# Designing a minibinder against a bacterial coiled coil protein

The target was a coiled coil domain-containing protein from bacteria, and the sequence used may represent just one domain. Its binding site was a mostly helical surface, formed by the C-terminal stretch and a few residues from the middle of the chain.

Target sequence: MNDIELYLKTKQAQLNEYEGKLKELKSSLSPTDAKANAELDERIKTVETKLEDGKSKLEALSKATKEELDAHKKAIDESFQAIYTHLAMS

Starting minibinder, 86 residues: SLRKEIIAELNELKSRLWKLVDELEDPDVDLKAVEKEFKKVEKEIKKTAKRIKKSPLRSDKHVNNLLKKAENGAKGTKEFIELKAQ

A model of the two together, with the target as the first chain:
């Protein structure tokens, strides 16, 4: 498995983990506390948007030329760090 | 009450971290301004943690969970700052 294939596999595993954490976060919505749910819904929507953005960046890496790989990896690493950090403090 | 005050402080600190993470996603971010604000938030989290340890709240499950989330957010934000500085 070459370095780029390993990177892609690692990032896909991270996406799966983040999707699981997001599902867990959604399960914490209260049936009776609308104000708490409104703020949590906003955070969920933010994470969903960042997950879609991260997926798009990962797809772009799979189509990138070798000259573009480092820039794509940096953008993906930053996107995934943002997803992780938002989930870690939710 | 002390409990309500601490919960409000921790939620405000988390909101400040959310804002910093969003700013860090901007390729034109003013990294020095972000680092300055992050250090303020980090100091305030440490101060709040000490207040919790020195109070009856040290065994409060919800307060400690909220503190842990703030600490995890700070760690993640610091890692993001380090990525930007590369």
């Amino acid at each position: 498995m070459n370095d780029i294939e390993l990177y892609l596999k690692t990032k896909q595993a991270q996406l799966n983990e983040y999707e699981g954490k997001l599902k867990e976060l959604k399960s914490s919505l209260s049936p009776t506390d609308a104000k708490a749910n409104a703020e949590l819904d906003e955070r969920i929507k933010t994470v969903e948007t960042k997950l879609e953005d991260g997926k798009s960046k990962l797809e772009a890496l799979s189509k990138a030329t070798k000259e573009e790989l480092d820039a794509h990896k940096k953008a993906i690493d930053e996107s995934f760090q943002a997803i992780y950090t938002h989930l870690a403090m939710s | 009450s002390l409990r309500k005050e601490i919960i409000a402080e921790l939620n405000e600190l988390k909101s400040r971290l959310w804002k910093l993470v969003d700013e860090l996603e901007d390729p034109d971010v003013d990294l020095k301004a972000v680092e300055k604000e992050f250090k303020k938030v980090e100091k305030e989290i440490k101060k709040t943690a000490k207040r919790i340890k020195k109070s009856p709240l040290r065994s409060d499950k919800h307060v400690n969970n909220l503190l842990k989330k703030a600490e995890n957010g700070a760690k993640g934000t610091k890692e993001f700052i380090e990525l930007k500085a590369q």

Every structure was modeled, and every verdict on binding was predicted from the modeled interface rather than measured.

The starting binder met the target with helices 1 and 3. Helix 1 lay against target R43, T46 and K50 and the face running from A82 to M89, while helix 3 followed the target from K74 to S90. In each round, a script made one or two changes to the parent sequence, meaning the best design up to that point.

## Helix 1 and the surface from target K50 to M89

Round 1 introduced K14I in binder helix 1, and the change was predicted to improve binding. The lysine had formed a hydrogen bond to the backbone of target M89, whereas the isoleucine rested against that methionine. A nonpolar side chain that fits within a helix probably suited this spot, since it can cover part of the methionine, while an exposed hydrogen bond must compete with water. K14I entered the parent sequence.

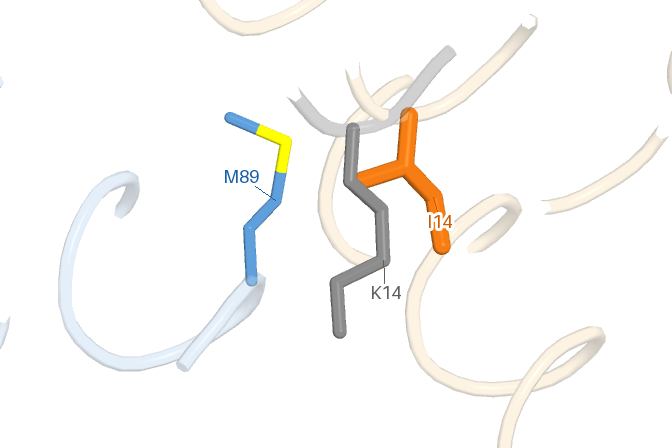
Binder K14I beside target M89, with the old side chain in gray, the new one in orange and the target residue in blue. Here and below, any dashes link polar atoms that lie close in one sampled model; some don't hold up in repeat predictions, and the text doesn't count them.

Round 2 combined E25R in helix 1 with G73S in helix 3, a pair strongly disfavored by the calculation. Binder E25 had lain against target K50 and A82, forming a salt bridge with the lysine, and binder G73 had only grazed target T85 and M89. The variant could not be placed reliably on the target, so its contacts were unknown. Arginine may have been repelled by target K50, or serine may have crowded a close approach between helices, but the two effects could not be separated. Neither change was kept.

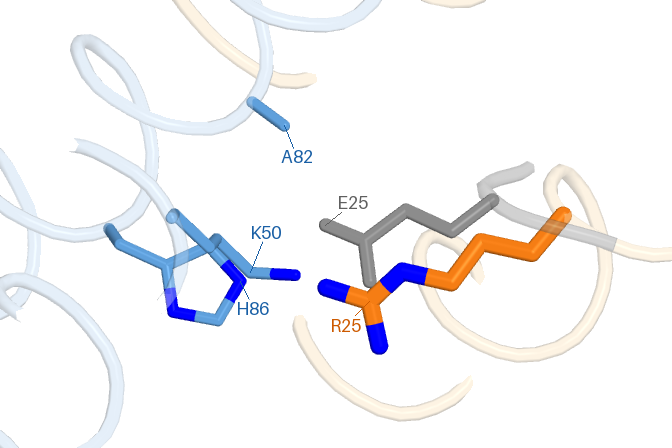
Binder E25R with target K50, A82 and H86, the variant overlaid on the pose of the earlier design.

## The binder's framework and the patch around target H86

Round 3 tested I45T in helix 2, which the calculation favored. Neither isoleucine nor threonine made a lasting contact with the target, so the contacts did not explain the result. The smaller, more polar residue may have altered how the binder's own helices settled together. I45T was carried forward alongside K14I.

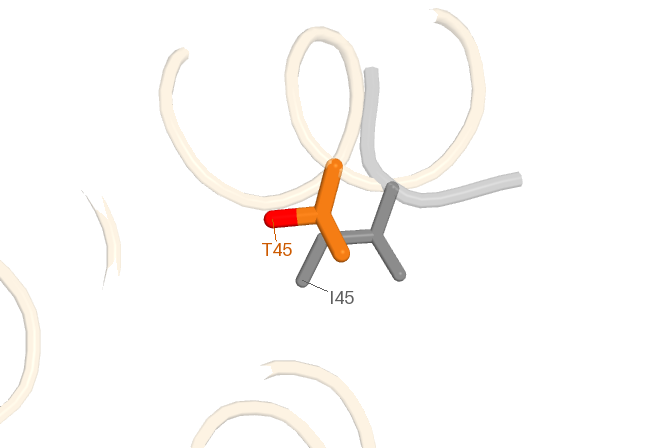
Binder I45T, with no target residue near enough to be drawn.

In round 4, W18L in helix 1 and K69D in helix 3 were together predicted to impair binding severely. Binder W18 had spanned target R43, T46, H86 and M89, and binder K69 had leaned on target M89 and S90. In the variant the binder shifted, putting L18 against target L6 and K9, and D69 against target D3. Binder V21 and D22 lost their contacts with target H86, and binder E25 no longer packed against target K50. Shrinking the aromatic side chain, reversing the charge near the target's C-terminus, or both may have undermined the original placement. The parent sequence stayed as it was.

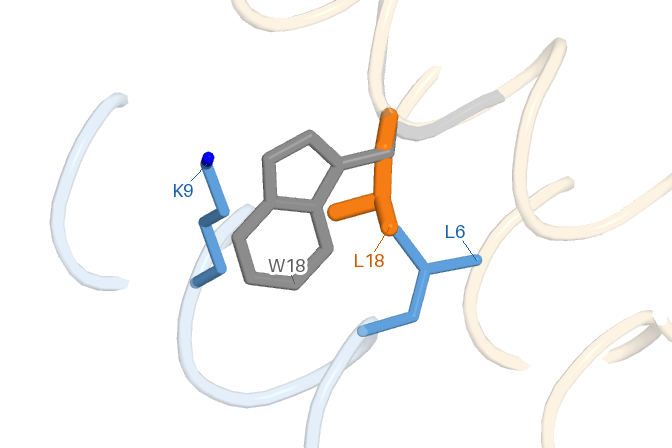
Binder W18L with target L6 and K9, the old binder overlaid on the new pose.

Round 5 made the loop change P56A, and the calculation strongly disfavored it. Neither residue engaged the target consistently, although elsewhere binder V21 lost its packing against target H86. Proline restricts the backbone, so it may have held the loop in a shape that helped align the binding helices. The contacts alone gave little reason for so large an effect. P56 was retained.

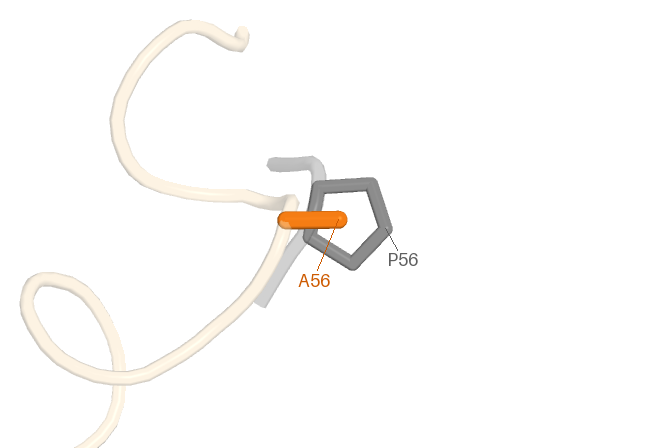
Binder P56A, with no target residue within drawing range.

Round 6 paired W18L with L83K in helix 3, for a large predicted impairment of binding. Binder L18 still reached target H86 and M89, but not R43 or T46. Binder L83 had packed against target D77 and Q81 and made a backbone hydrogen bond with K74, and the lysine kept only the Q81 contact. Packing was also lost between binder V21, E25 and N72 and target H86, K50 and A88, respectively, although binder K69 gained a hydrogen bond to the backbone of target S90. Both ends of the interface seemed to have loosened, and neither change could be blamed alone. Both were discarded.

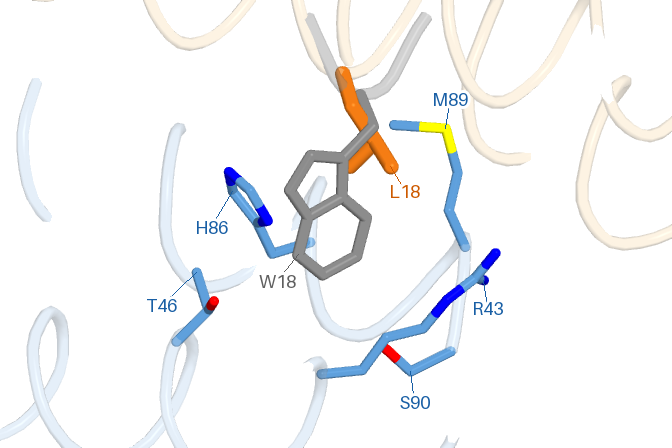
Binder W18L among target R43, T46, H86, M89 and S90.

## Helix 2 and the rim near target R43

Round 7 brought K50R to the binder's helix 2 and left predicted binding about the same. This lysine, distinct from the target's K50, had no persistent partner on the target, and neither did the arginine. Exchanging one positive side chain for another away from the interface apparently mattered little. The change was not adopted.

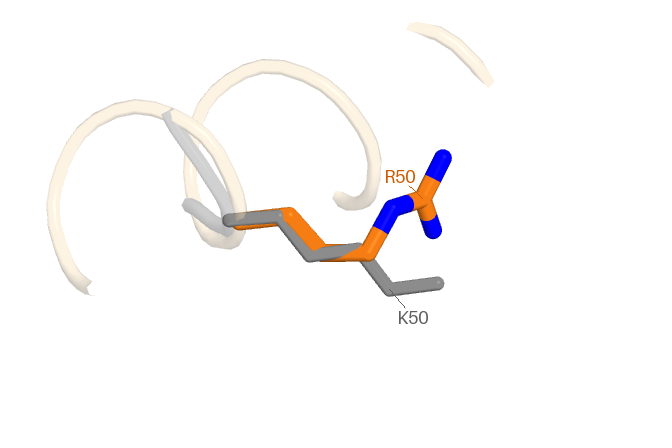
Binder K50R, with no target residue close enough to appear.

Round 8 placed E12S and S15N in helix 1, and the calculation neither favored nor disfavored the pair. Binder position 12 had no regular contact with the target in either form. S15 had also lacked one, while N15 formed a hydrogen bond with target R43. A polar contact at the rim often just replaces bonds to water, which may be why it brought no evident benefit. The parent sequence was unchanged.

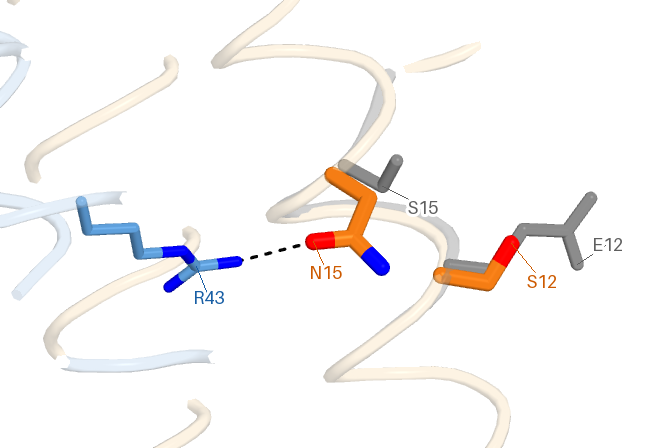
Binder S15N and E12S, shown with target R43.

With E35A in helix 2, round 9 produced essentially no change in predicted binding. Neither glutamate nor alanine held a contact with the target. Elsewhere, the backbone hydrogen bond between binder G76 and target T85 disappeared, apparently at little cost. E35 stayed in place.

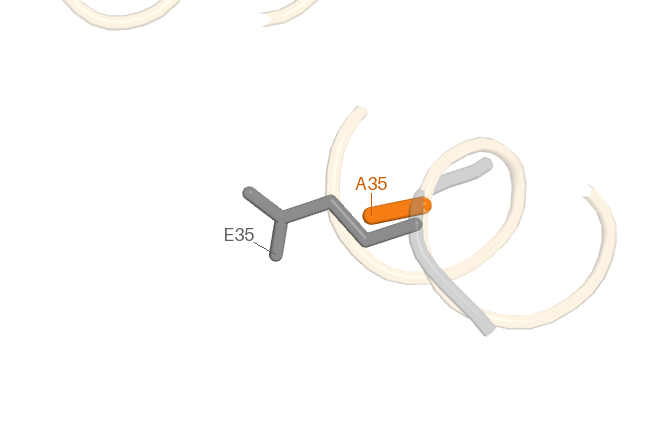
Binder E35A, with no target residue near enough to show.

## The helix 1 face opposite target M89

Round 10 tried W18S on its own, and binding was predicted to be greatly impaired. Where tryptophan had stretched from target R43 and T46 across to H86 and M89, serine merely brushed H86 and M89. Binder L83 also lost its packing against target Q81. This single change isolated position 18 and suggested that the broad indole ring was important for covering the space between the target's helices. The parent sequence kept W18.

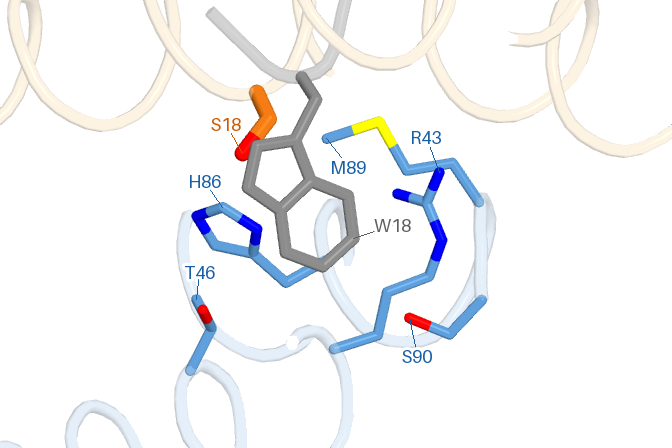
Binder W18S with target R43, T46, H86, M89 and S90.

Round 11 made W18R, which was heavily disfavored by the calculation. The arginine packed against target R43 and M89 and hydrogen bonded to the M89 backbone, but it gave up the tryptophan's contacts with T46 and H86 and brought a positive charge close to R43. Binder N72 also came away from target A88. A long, flexible side chain seemed a poor substitute for a wide, rigid ring, and charge repulsion may have added to the cost. The change was dropped.

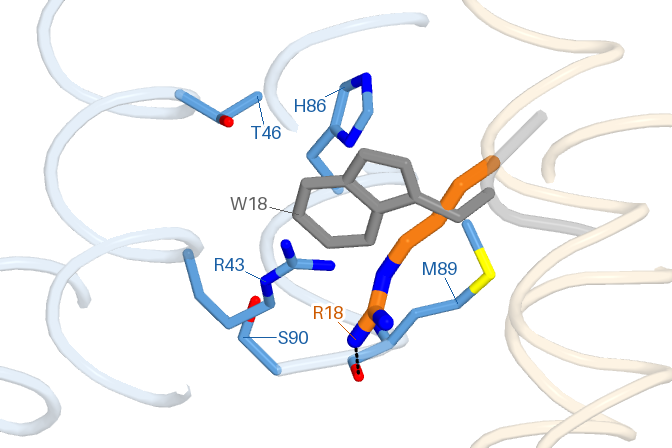
Binder W18R surrounded by target R43, T46, H86, M89 and S90.

The change in round 12, I14P, was predicted to impair binding. Proline touched target M89 as isoleucine had, so the explanation probably lay in the backbone. Proline lacks the amide hydrogen needed for regular helical hydrogen bonding, and it may have distorted helix 1 about a turn before W18. Isoleucine remained at position 14.

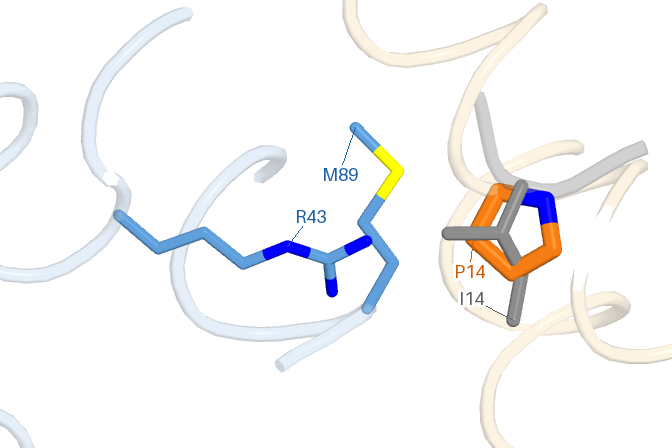
Binder I14P near target R43 and M89.

Round 13 introduced L17K, to which the calculation was largely indifferent. Lysine preserved the leucine's packing against target M89, although binder L83 lost contact with target Q81. The hydrocarbon portion of a lysine can stand in for a nonpolar residue when its charged tip reaches water, and that may have happened here. L17K was not carried forward.

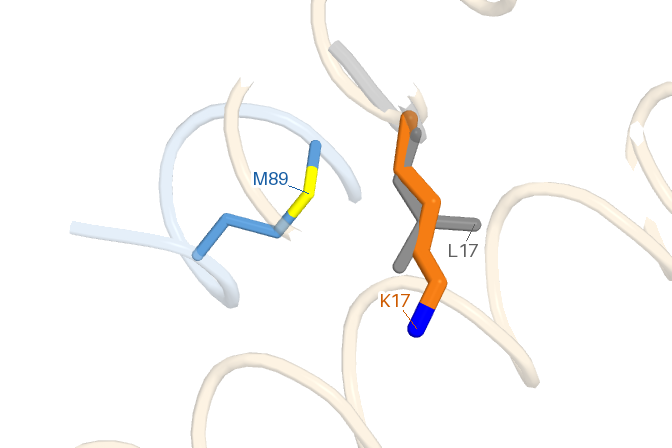
Binder L17K next to target M89.

## Helices 1 and 3 along the target's C-terminal helix

Round 14 joined E25M with K69R, and the calculation favored the combination. Binder M25 gave up the glutamate's packing and salt bridge with target K50, kept the contact with A82 and added one with S79. Binder R69 lay against target M89 and S90, as the lysine had, and added a hydrogen bond to the M89 backbone, despite sitting near the like charge of target R43. Binder W18 gained a backbone hydrogen bond with target H86, while binder D22 lost its hydrogen bond to that histidine. The gain could have come from the methionine's packing, the arginine's hydrogen bonding or both. The two changes passed into the parent sequence together.

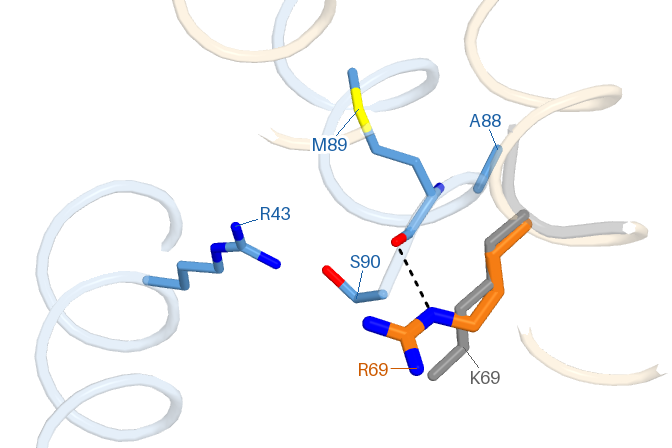
Binder K69R with target R43, A88, M89 and S90.

Round 15 combined W18R with G76L in helix 3, and the pair was predicted to impair binding. Binder R18 packed against target H86 and M89 but lost the tryptophan's reach to R43 and T46 and its backbone hydrogen bond with H86. Binder L76 kept the glycine's backbone hydrogen bond with target Q81, lost the one with T85, and settled against Y84 and T85. Binder D22 regained its bond to target H86, while binder V21 parted from H86 and binder E79 lost its hydrogen bond to target Q81. The setback was smaller than with W18R alone, but the parent sequences differed, so G76L could not be credited with softening it. Neither change was retained.

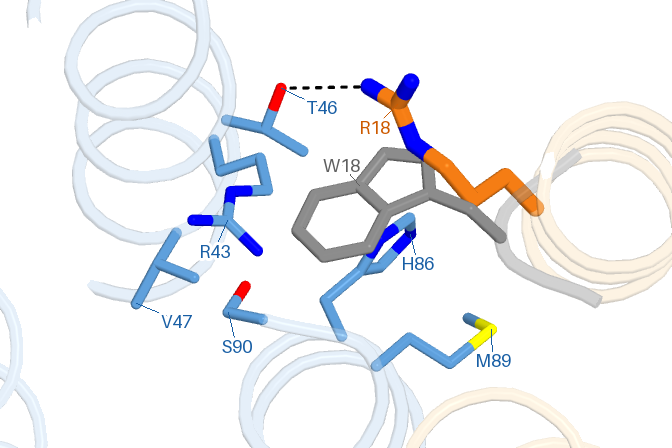
Binder W18R with target R43, T46, V47, H86, M89 and S90.

Round 16 put G73P into helix 3, a change strongly disfavored by the calculation. Glycine had made only glancing contact with target T85 and M89, and proline pressed against M89. Meanwhile binder I14 lost its own contact with that methionine, and binder W18 lost its backbone hydrogen bond with target H86. Proline may have bent helix 3 or crowded the residues around target M89. G73 was kept.

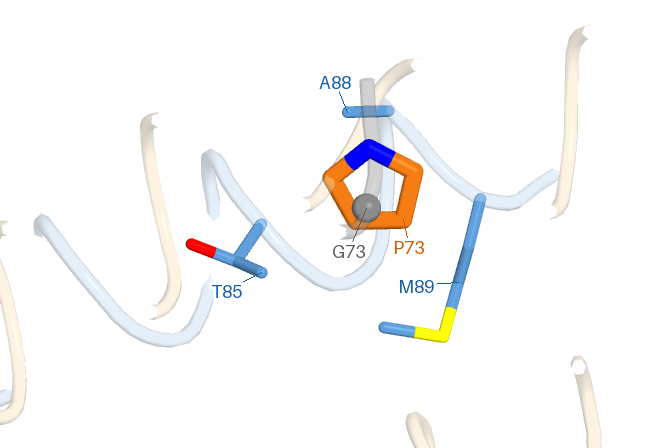
Binder G73P beside target T85, A88 and M89.

## The whole interface

The best design was the one from round 14, carrying K14I, I45T, E25M and K69R. It was predicted to bind far better than the starting design, and its interface was modeled with confidence.

Final sequence: SLRKEIIAELNELISRLWKLVDELMDPDVDLKAVEKEFKKVEKETKKTAKRIKKSPLRSDKHVNNLLKRAENGAKGTKEFIELKAQ

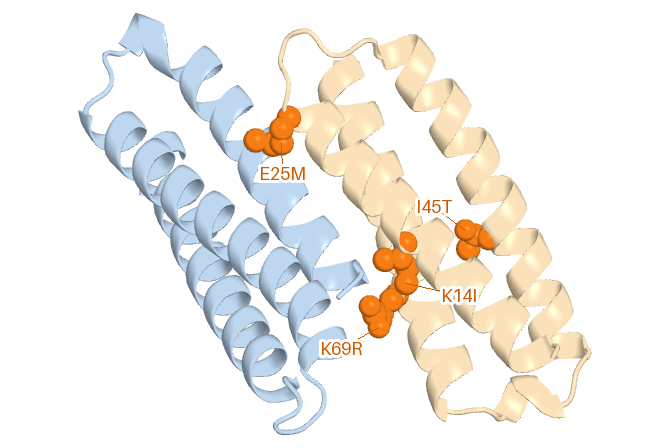
The whole final complex, with the target in pale blue, the binder in pale orange and the side chains that differ from the start as orange spheres.

The predictions favored a binder that surrounded target M89 and reached across to R43 and T46. Tryptophan at binder position 18 was the clearest preference, as every variant with leucine, serine or arginine there was disfavored. Isoleucine was preferred to lysine or proline at position 14, while position 17 accepted either leucine or lysine against target M89. Methionine at 25, facing target S79 and A82, and arginine at 69, facing the target's C-terminus, were favored as a pair.

The rest of the modeled interface rested largely on positions that were never changed alone. Binder V21, F80 and L83 supplied nonpolar packing along the target's C-terminal helix, and binder N72 met target A88. Binder D22 and K84 formed salt bridges with target K50 and E78, respectively. Hydrogen bonds linked binder G76 and E79 to target Q81, and binder S15 to target R43.

The predictions argued against replacing binder W18, putting proline at helical positions 14 or 73, or exchanging the loop proline at 56 for alanine. E25R, G73S, K69D, L83K and G76L appeared only in disfavored pairs, so their individual effects remained uncertain. Away from the interface, the calculation favored threonine at binder position 45, which suggested that the framework behind the binding helices deserved attention too.